Researcher: The target is a GNAT family N-acetyltransferase from Streptomycetaceae: MDDVMTARLVLHPISPAEAERVVAGRPGDGDRWAPGYPAEGDVSGAGRLLRACTETGDPRPFGTYEIRLREDGCAVGGVDFLGPPDEDGVVAIGYSLVPSARGRGYASEALRALLHLARELGVSRLRGDADHGNAASQRVMAAAGMRLVAEDERVKYYEISWDGPDRQEDPSEDQPEGPSEGPSEGPSEGRPLSR

The starting nanobody, numbered sequentially, is: QVQLQESGGGLVQAGGSLRLSCAASGSISDFEMLGWYRQAPGKQRELVAHSLGEDLNFYADSVKGRFTISRDNAKNTVYLQMNSLKPEDTAVYYCNANRFGRGFSGYRYWGQGTQVTVSS

The predicted pose of the binder on its target:
Amino acid sequence: MDDVMTARLVLHPISPAEAERVVAGRPGDGDRWAPGYPAEGDVSGAGRLLRACTETGDPRPFGTYEIRLREDGCAVGGVDFLGPPDEDGVVAIGYSLVPSARGRGYASEALRALLHLARELGVSRLRGDADHGNAASQRVMAAAGMRLVAEDERVKYYEISWDGPDRQEDPSEDQPEGPSEGPSEGPSEGRPLSR
Amino acid sequence: QVQLQESGGGLVQAGGSLRLSCAASGSISDFEMLGWYRQAPGKQRELVAHSLGEDLNFYADSVKGRFTISRDNAKNTVYLQMNSLKPEDTAVYYCNANRFGRGFSGYRYWGQGTQVTVSS
């Protein structure tokens, strides 16, 4: 599996062996981990990959990508597909960053690259969600070009879809499918938005 | 908000066994990863075991073959069966539950801990 390069980042699709080290919290000889990596989200993504390998087979390229800084190769977080497209052609995403890497636009940069990859892989629609009170994650998804499409009592749902090369905002794709619940003031903090 | 409560700790002779329980206030089927950690005096907290599903479990090398993690979804409880205990297993044992995120970071919850003391 090939690394995905951005201006400042390397998005590395982790192997099962790398995922085992992430779940255990034990870096190998070749690993460079920032303080705080792996965070809870990184452990979750690695665990999901390992479960998939056992139950359905290696999910890559629809797996977990380690976010590394290009300048020193240091792992600072992850951006994940939560699995291959479901029966409706939808892929879900997640991400995390260590505190020291937040507020620098890395989350949006990584997410935009993963969205581009999903489009190249033929994904027609990609979704993410964030707790009502998680304004940072909401801003990251918006900055990456995803739009709010629905919400329920717990979360807001964001989505992007690809209709063709001459992209205009399609009114049918912009209509939010709003649930009845308003924003939550929950303390959960995903990542700061640098917009 | 999920609450986790450990029980089953205590004093045991080397070579003995204990079974720790961790009761959750909500459904443990909502958590993709359940685990046990421990912290000995003067040491950092360390992984003991993770359960990612009924048949997918991970163990620290120091406990492999001696400890078994399991779950009972009907009772919303995760267990740690500890056999062939050694004095170096003496620690406070913490239950941990992790919900994988959908579009953002997952959530992680900790219990208050239960003391295990293995005498020589």

Modeller: All structures and binding outcomes here are computational predictions, and none has been measured.

Researcher: What does G103R+R108G do in the binder's CDR3?

Modeller: Predicted binding is essentially unchanged. The pair removes one arginine and adds another earlier in the loop, but neither the start nor the mutant settles reliably on the target, so there are no contacts to compare. The start remains the running best.

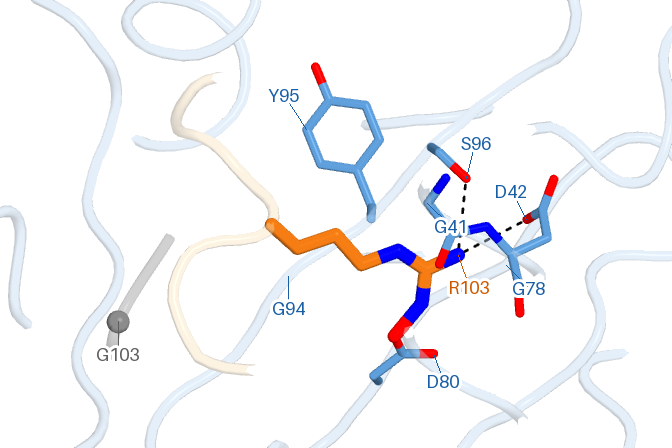
G103R near target Asp42, Asp80 and Tyr95, with old side chains gray, new ones orange and target residues blue. Here and below, any dashes link polar atoms that lie close in one sampled model; the discussion ignores those that don't recur across predictions.

Researcher: And F104G+G106A, in the same loop?

Modeller: Predicted affinity stays about level. Removing an aromatic ring and adding a methyl group two residues along still leaves the binder's placement uncertain. Neither change is kept.

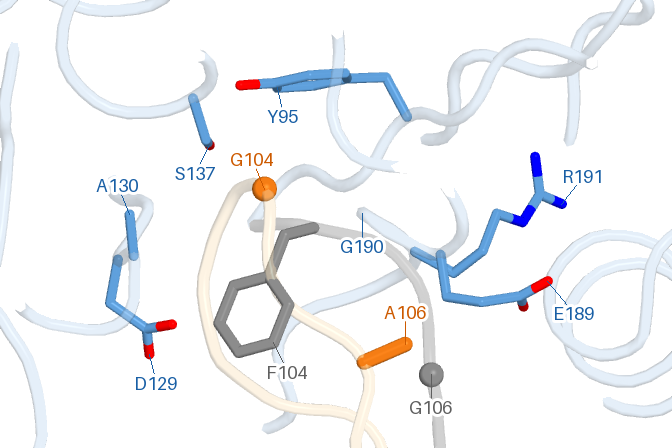
F104G+G106A with target Tyr95, Asp129 and Arg191.

Researcher: How about E32D+F104L, in CDR1 and CDR3?

Modeller: Predicted binding is improved, and this becomes the running best. A credible pose now emerges. Binder Asp32, one carbon shorter than glutamate, forms a salt bridge and a backbone hydrogen bond with Arg51 on a target helix. Binder Leu104 nestles against target Gly94, Tyr95, Asp129, Ser137 and Met141, with a backbone-to-backbone hydrogen bond to Asp129. Charge pairing and a less bulky hydrophobe could both help, but their contributions can't be separated.

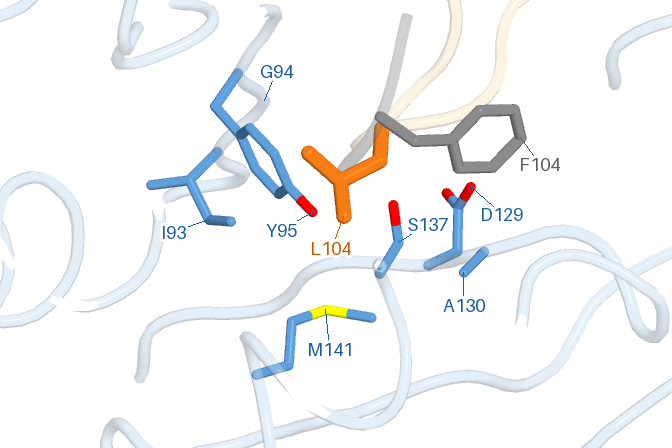
F104L among target Gly94, Tyr95, Asp129 and Met141.

Researcher: Building on that, what about D32I+F100V?

Modeller: It is expected to be a weaker binder, and is dropped. The mutant has no dependable placement. Isoleucine cannot replace binder Asp32's salt bridge to target Arg51, and valine offers less surface than binder Phe100, which lies along target Ser44, Gly47 and Arg48. Either loss might be responsible.

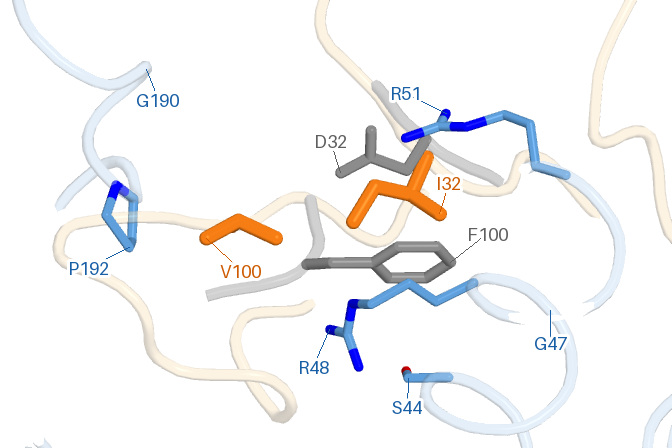
D32I+F100V with target Ser44, Gly47, Arg48 and Arg51.

Researcher: What happens with G103R alone?

Modeller: Predicted affinity rises sharply, making this the running best. Binder Gly103 only grazes the target, whereas arginine makes a salt bridge to Asp129 on a target strand and a backbone hydrogen bond to target Arg48. The pose shifts, bringing binder Leu52 against target Arg51 and giving binder Gly101 a backbone hydrogen bond to Arg48. These gains apparently outweigh the nearby positive charges of target Arg154 and Arg191. The earlier mutant with G103R lacked Asp32 and Leu104 and also removed Arg108, so the benefit seems to depend on context.

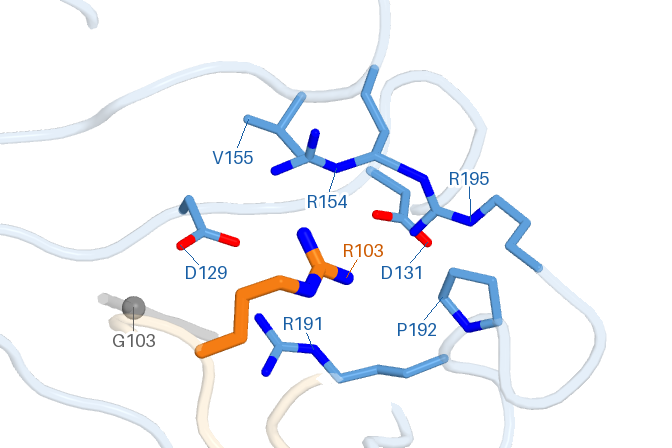
G103R near target Asp129, Arg154 and Arg191, with the old binder overlaid on the new pose.

Researcher: What does F58E do in CDR2?

Modeller: Predicted binding is greatly reduced, so phenylalanine stays. Its ring covers target Glu20, Val23, Ala24 and Leu50, a largely hydrophobic helical patch, while glutamate reaches only Val23. The binder moves, and although its Leu56 meets target Leu50, its His50 loses a hydrogen bond to the Val23 backbone and its Leu52 leaves target Leu50 and Arg51. A negative charge probably suits neither the greasy surface nor neighboring Glu20.

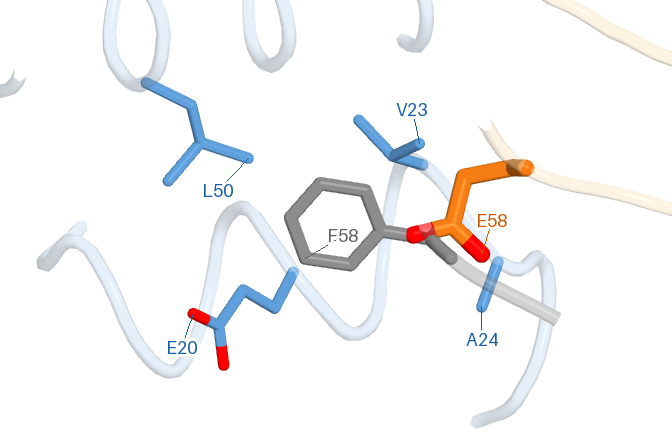
F58E facing target Glu20, Val23, Ala24 and Leu50.

Researcher: And M33V+G53T, in CDR1 and CDR2?

Modeller: The calculation strongly disfavors it, and it is set aside. Binder Val33 touches target Val43 as methionine does, and Thr53 brushes target Arg51, Thr54 and Glu55, where glycine has no stable contact. In the shifted pose, CDR1 gains backbone hydrogen bonds to Arg51, but binder Asp61, Asn98 and Phe100 lose contacts with target Arg26, Ser44 and Gly47, respectively. Either beta-branched residue might disturb the loops.

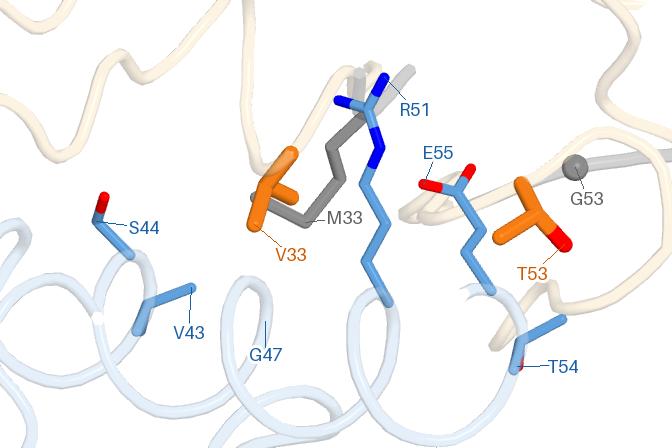
M33V+G53T with target Val43, Arg51, Thr54 and Glu55.

Researcher: How does L52V+F100W fare?

Modeller: Predicted affinity falls steeply, and the pair isn't kept. In CDR2, the shorter Val52 still meets target Gly47 and Arg51 but gives up leucine's contact with Leu50 and its backbone hydrogen bond to Arg51. Binder Trp100 covers the same helical stretch as phenylalanine, without the backbone hydrogen bond to target Arg48. Binder Asn98 and Leu104 also lose contacts. New hydrogen bonds from binder Ser105 and Gly106 to target Asp129 and Arg154 apparently don't compensate.

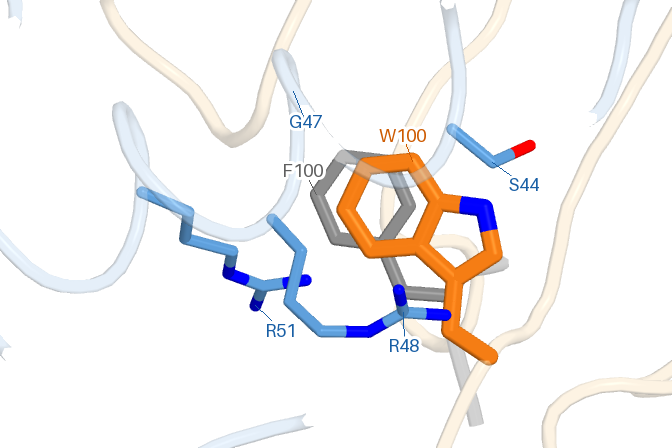
F100W beside target Ser44, Gly47, Arg48 and Arg51.

Researcher: What about L52V+L104I?

Modeller: This is expected to be a much weaker binder, so the running best stands. With no trustworthy pose, I can only say what is at stake: binder Leu52's hold on the target helix, and Leu104's contacts with target Gly41, Asp80, Gly94 and Tyr95. Sharing L52V with the previous mutant makes that change a suspect, though it isn't isolated.

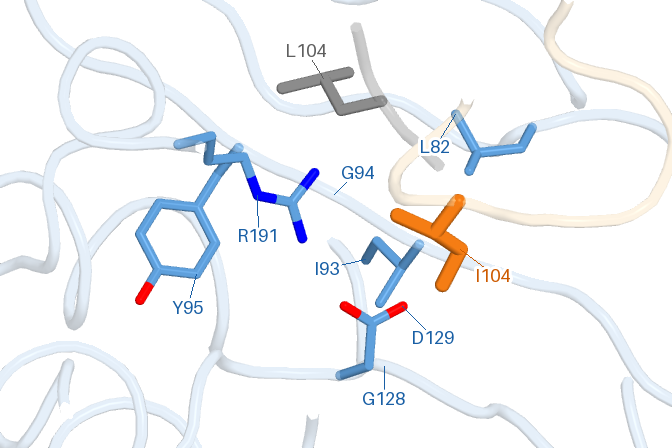
L104I near target Ile93, Gly94, Tyr95 and Asp129.

Researcher: And F100W+R102G, both in CDR3?

Modeller: Predicted binding drops heavily, and both are discarded. The mutant cannot be placed with confidence. Binder Arg102 only skims target Leu82 and Asp129, but replacing it with glycine removes a charge and may loosen the loop. The tryptophan's share is unclear.

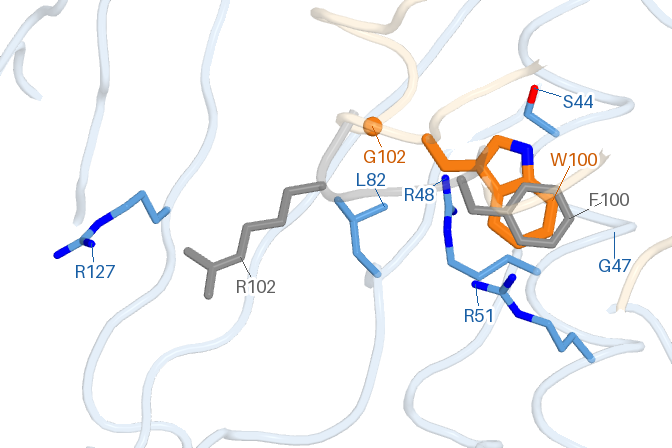
F100W+R102G with target Ser44, Arg48, Leu82 and Arg127.

Researcher: What does R102W do by itself?

Modeller: It is strongly disfavored by the calculation, so arginine stays. Tryptophan makes more contact locally, spreading over target Ala92, Ile93, Gly94, Arg127, Gly128 and Asp129. However, the pose changes, and binder Leu52 comes away from target Leu50 and Arg51, even as binder Leu56 reaches Leu50. Accommodating the ring may compromise the fit elsewhere.

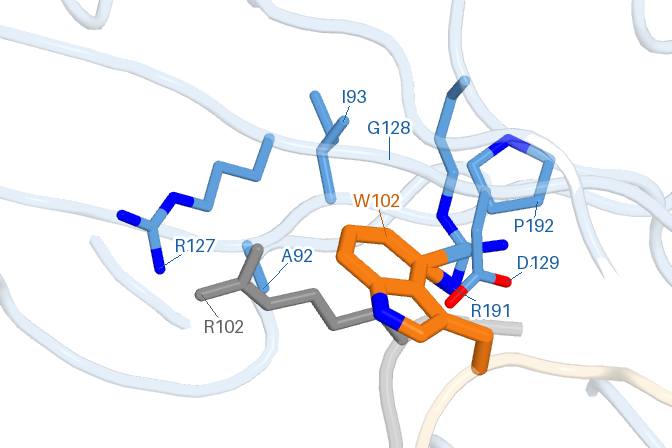
R102W near target Ala92, Ile93, Arg127 and Asp129, with the old binder overlaid on the new pose.

Researcher: How about F100V+R103Y?

Modeller: Predicted affinity falls a long way, and neither change carries forward. No convincing pose remains. Tyrosine cannot reproduce binder Arg103's salt bridge to target Asp129, and valine again removes the ring lying along the target helix, so there are two plausible causes.

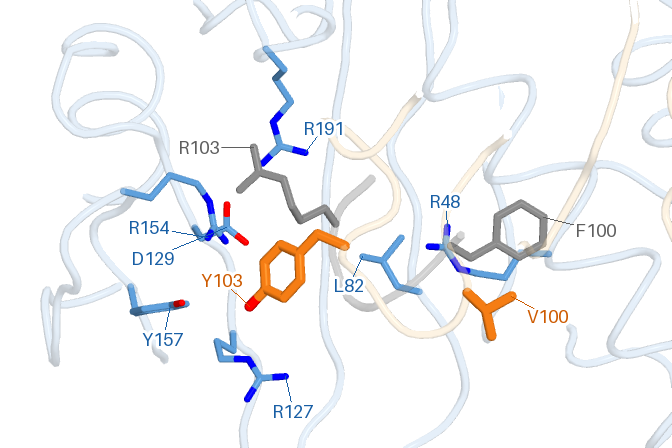
F100V+R103Y with target Arg48, Asp129, Arg154 and Tyr157.

Researcher: And D32L+G106R?

Modeller: A far weaker binder is predicted, and the running best holds. The mutant's position on the target is unresolved. Leucine forfeits binder Asp32's salt bridge with target Arg51. Binder Gly106 has no consistent contact to lose, though arginine there adds bulk and charge that the loop may not tolerate.

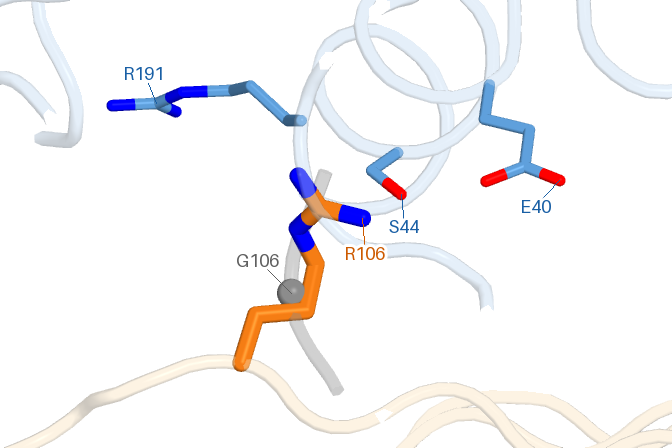
G106R near target Glu40, Ser44 and Arg191.

Researcher: What about R102P?

Modeller: Predicted binding is markedly reduced, and proline is rejected. Like arginine, it just grazes target Leu82 and Asp129, and binder Asp32 even gains a backbone hydrogen bond to target Arg51. The contacts don't explain the drop. Lost charge or a constrained backbone might.

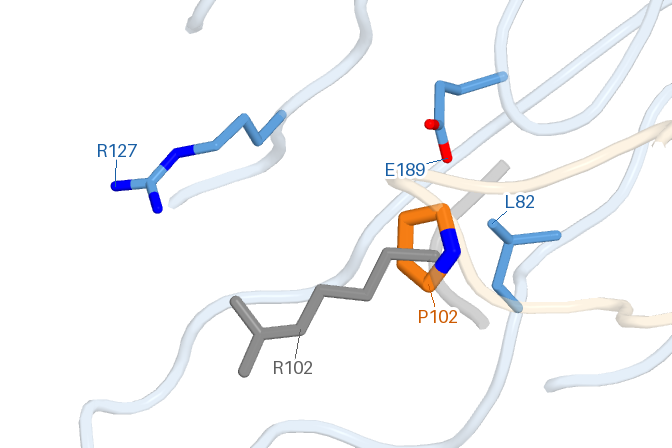
R102P with target Leu82, Arg127 and Glu189.

Researcher: What comes of F100I+R102K?

Modeller: The calculation weighs heavily against it, so it isn't adopted. It yields no reliable pose. Lysine preserves the charge at binder position 102 but lacks arginine's broad hydrogen-bonding group, and isoleucine lacks Phe100's flat face against the target helix. Keeping charge and hydrophobicity is apparently not enough.

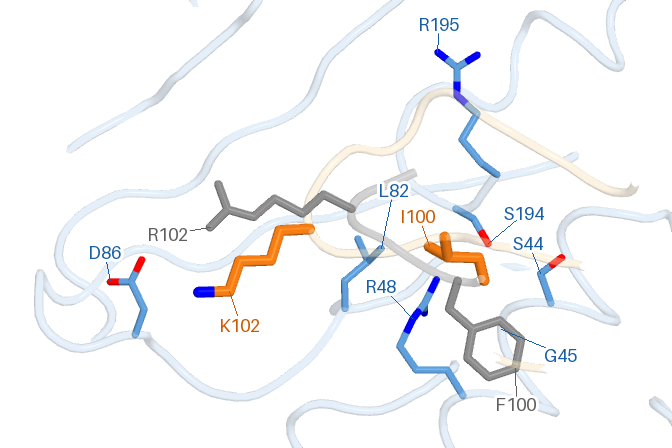
F100I+R102K with target Ser44, Arg48, Leu82 and Asp86.

Researcher: And F100W+L104I?

Modeller: Predicted affinity rises, and this is the new running best. Binder Trp100 keeps phenylalanine's contacts with target Ser44, Gly47 and Arg48, though not its backbone hydrogen bond. Binder Ile104 retains target Gly94, trades Gly41, Asp80 and Tyr95 for Ile93, Asp129 and Arg191, and makes a backbone hydrogen bond to Asp129. Binder Asp32 and Arg102 gain hydrogen bonds with target Arg51 and Pro84, and binder Leu56 meets target Leu50, while binder Asn98 loses its bond to target Ser44.

Both changes appeared in disfavored mutants, which adds to the suspicion that their partners there, L52V and R102G, were costly. Neither can take sole credit here.

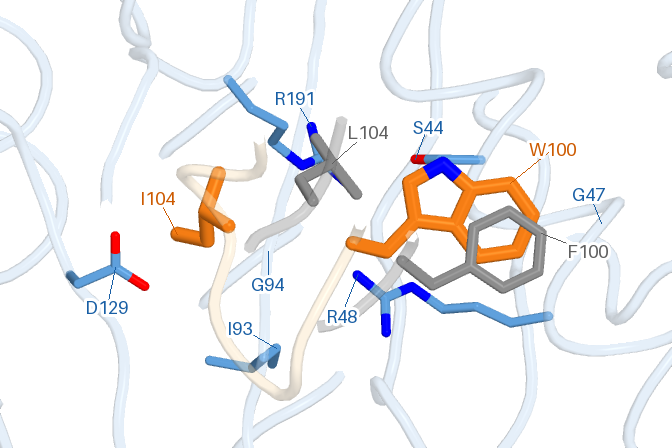
F100W+L104I with target Ser44, Arg48, Ile93, Gly94 and Asp129.

Researcher: What does D32N do to that design?

Modeller: Predicted binding is sharply reduced, so aspartate stays. Asparagine is nearly the same size and keeps the backbone hydrogen bond to target Arg51, but loses the salt bridge and the close packing. Binder Leu56, Gly101 and Arg103 also lose contacts with target Leu50, Arg48 and Asp129, respectively, despite gains at binder Ile104 and Arg108. This suggests that the negative charge helps anchor the interface, although the start, with glutamate here, shows that charge alone doesn't suffice.

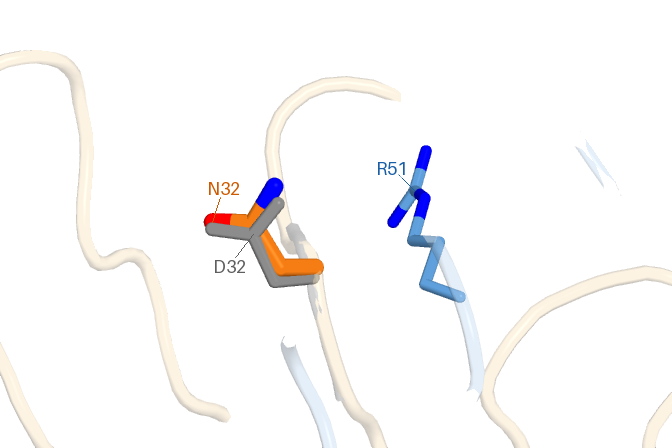
D32N beside target Arg51.

Researcher: Which design is best overall?

Modeller: The one carrying E32D+F100W+G103R+L104I. It is expected to be a much stronger binder than the start, with moderate confidence in the modelled interface. Its sequence is: QVQLQESGGGLVQAGGSLRLSCAASGSISDFDMLGWYRQAPGKQRELVAHSLGEDLNFYADSVKGRFTISRDNAKNTVYLQMNSLKPEDTAVYYCNANRWGRRISGYRYWGQGTQVTVSS

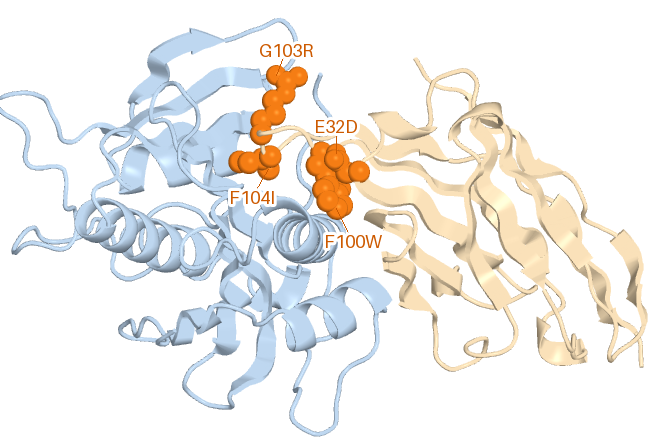
The final complex, with the target pale blue, the binder pale orange and side chains that differ from the start as orange spheres.

Researcher: So what does this target want from a binder?

Modeller: On the target's helices, the predictions favor a short acidic side chain at binder position 32, paired with target Arg51, and an aromatic ring at 100, lying over target Ser44, Gly47 and Arg48. They also favor hydrophobic cover around target Val23, Ala24 and Leu50, supplied by binder Phe58 and Leu52. The evidence for Asp32 and Phe58 comes from single changes, while that for positions 52 and 100 comes from pairs.

Near the target's strands, they favor arginine at binder positions 102 and 103. In the final model, Arg102 hydrogen-bonds to the backbone of target Pro84 and Val90. Arg103 rests against target Asp129, with its salt bridge now going to Asp152 and a hydrogen bond to Tyr157. An aliphatic residue at 104 fits beside target Ile93 and Gly94, with a backbone hydrogen bond to Asp129.

The predictions argue against neutralizing binder position 32, putting an acid at 58, or placing tryptophan or proline at 102. More tentatively, they discourage shortening Leu52 or replacing the ring at 100 with a branched aliphatic side chain. Extra local contact can come with lower predicted affinity, so a change is best judged by whether both the helical and strand contacts survive it.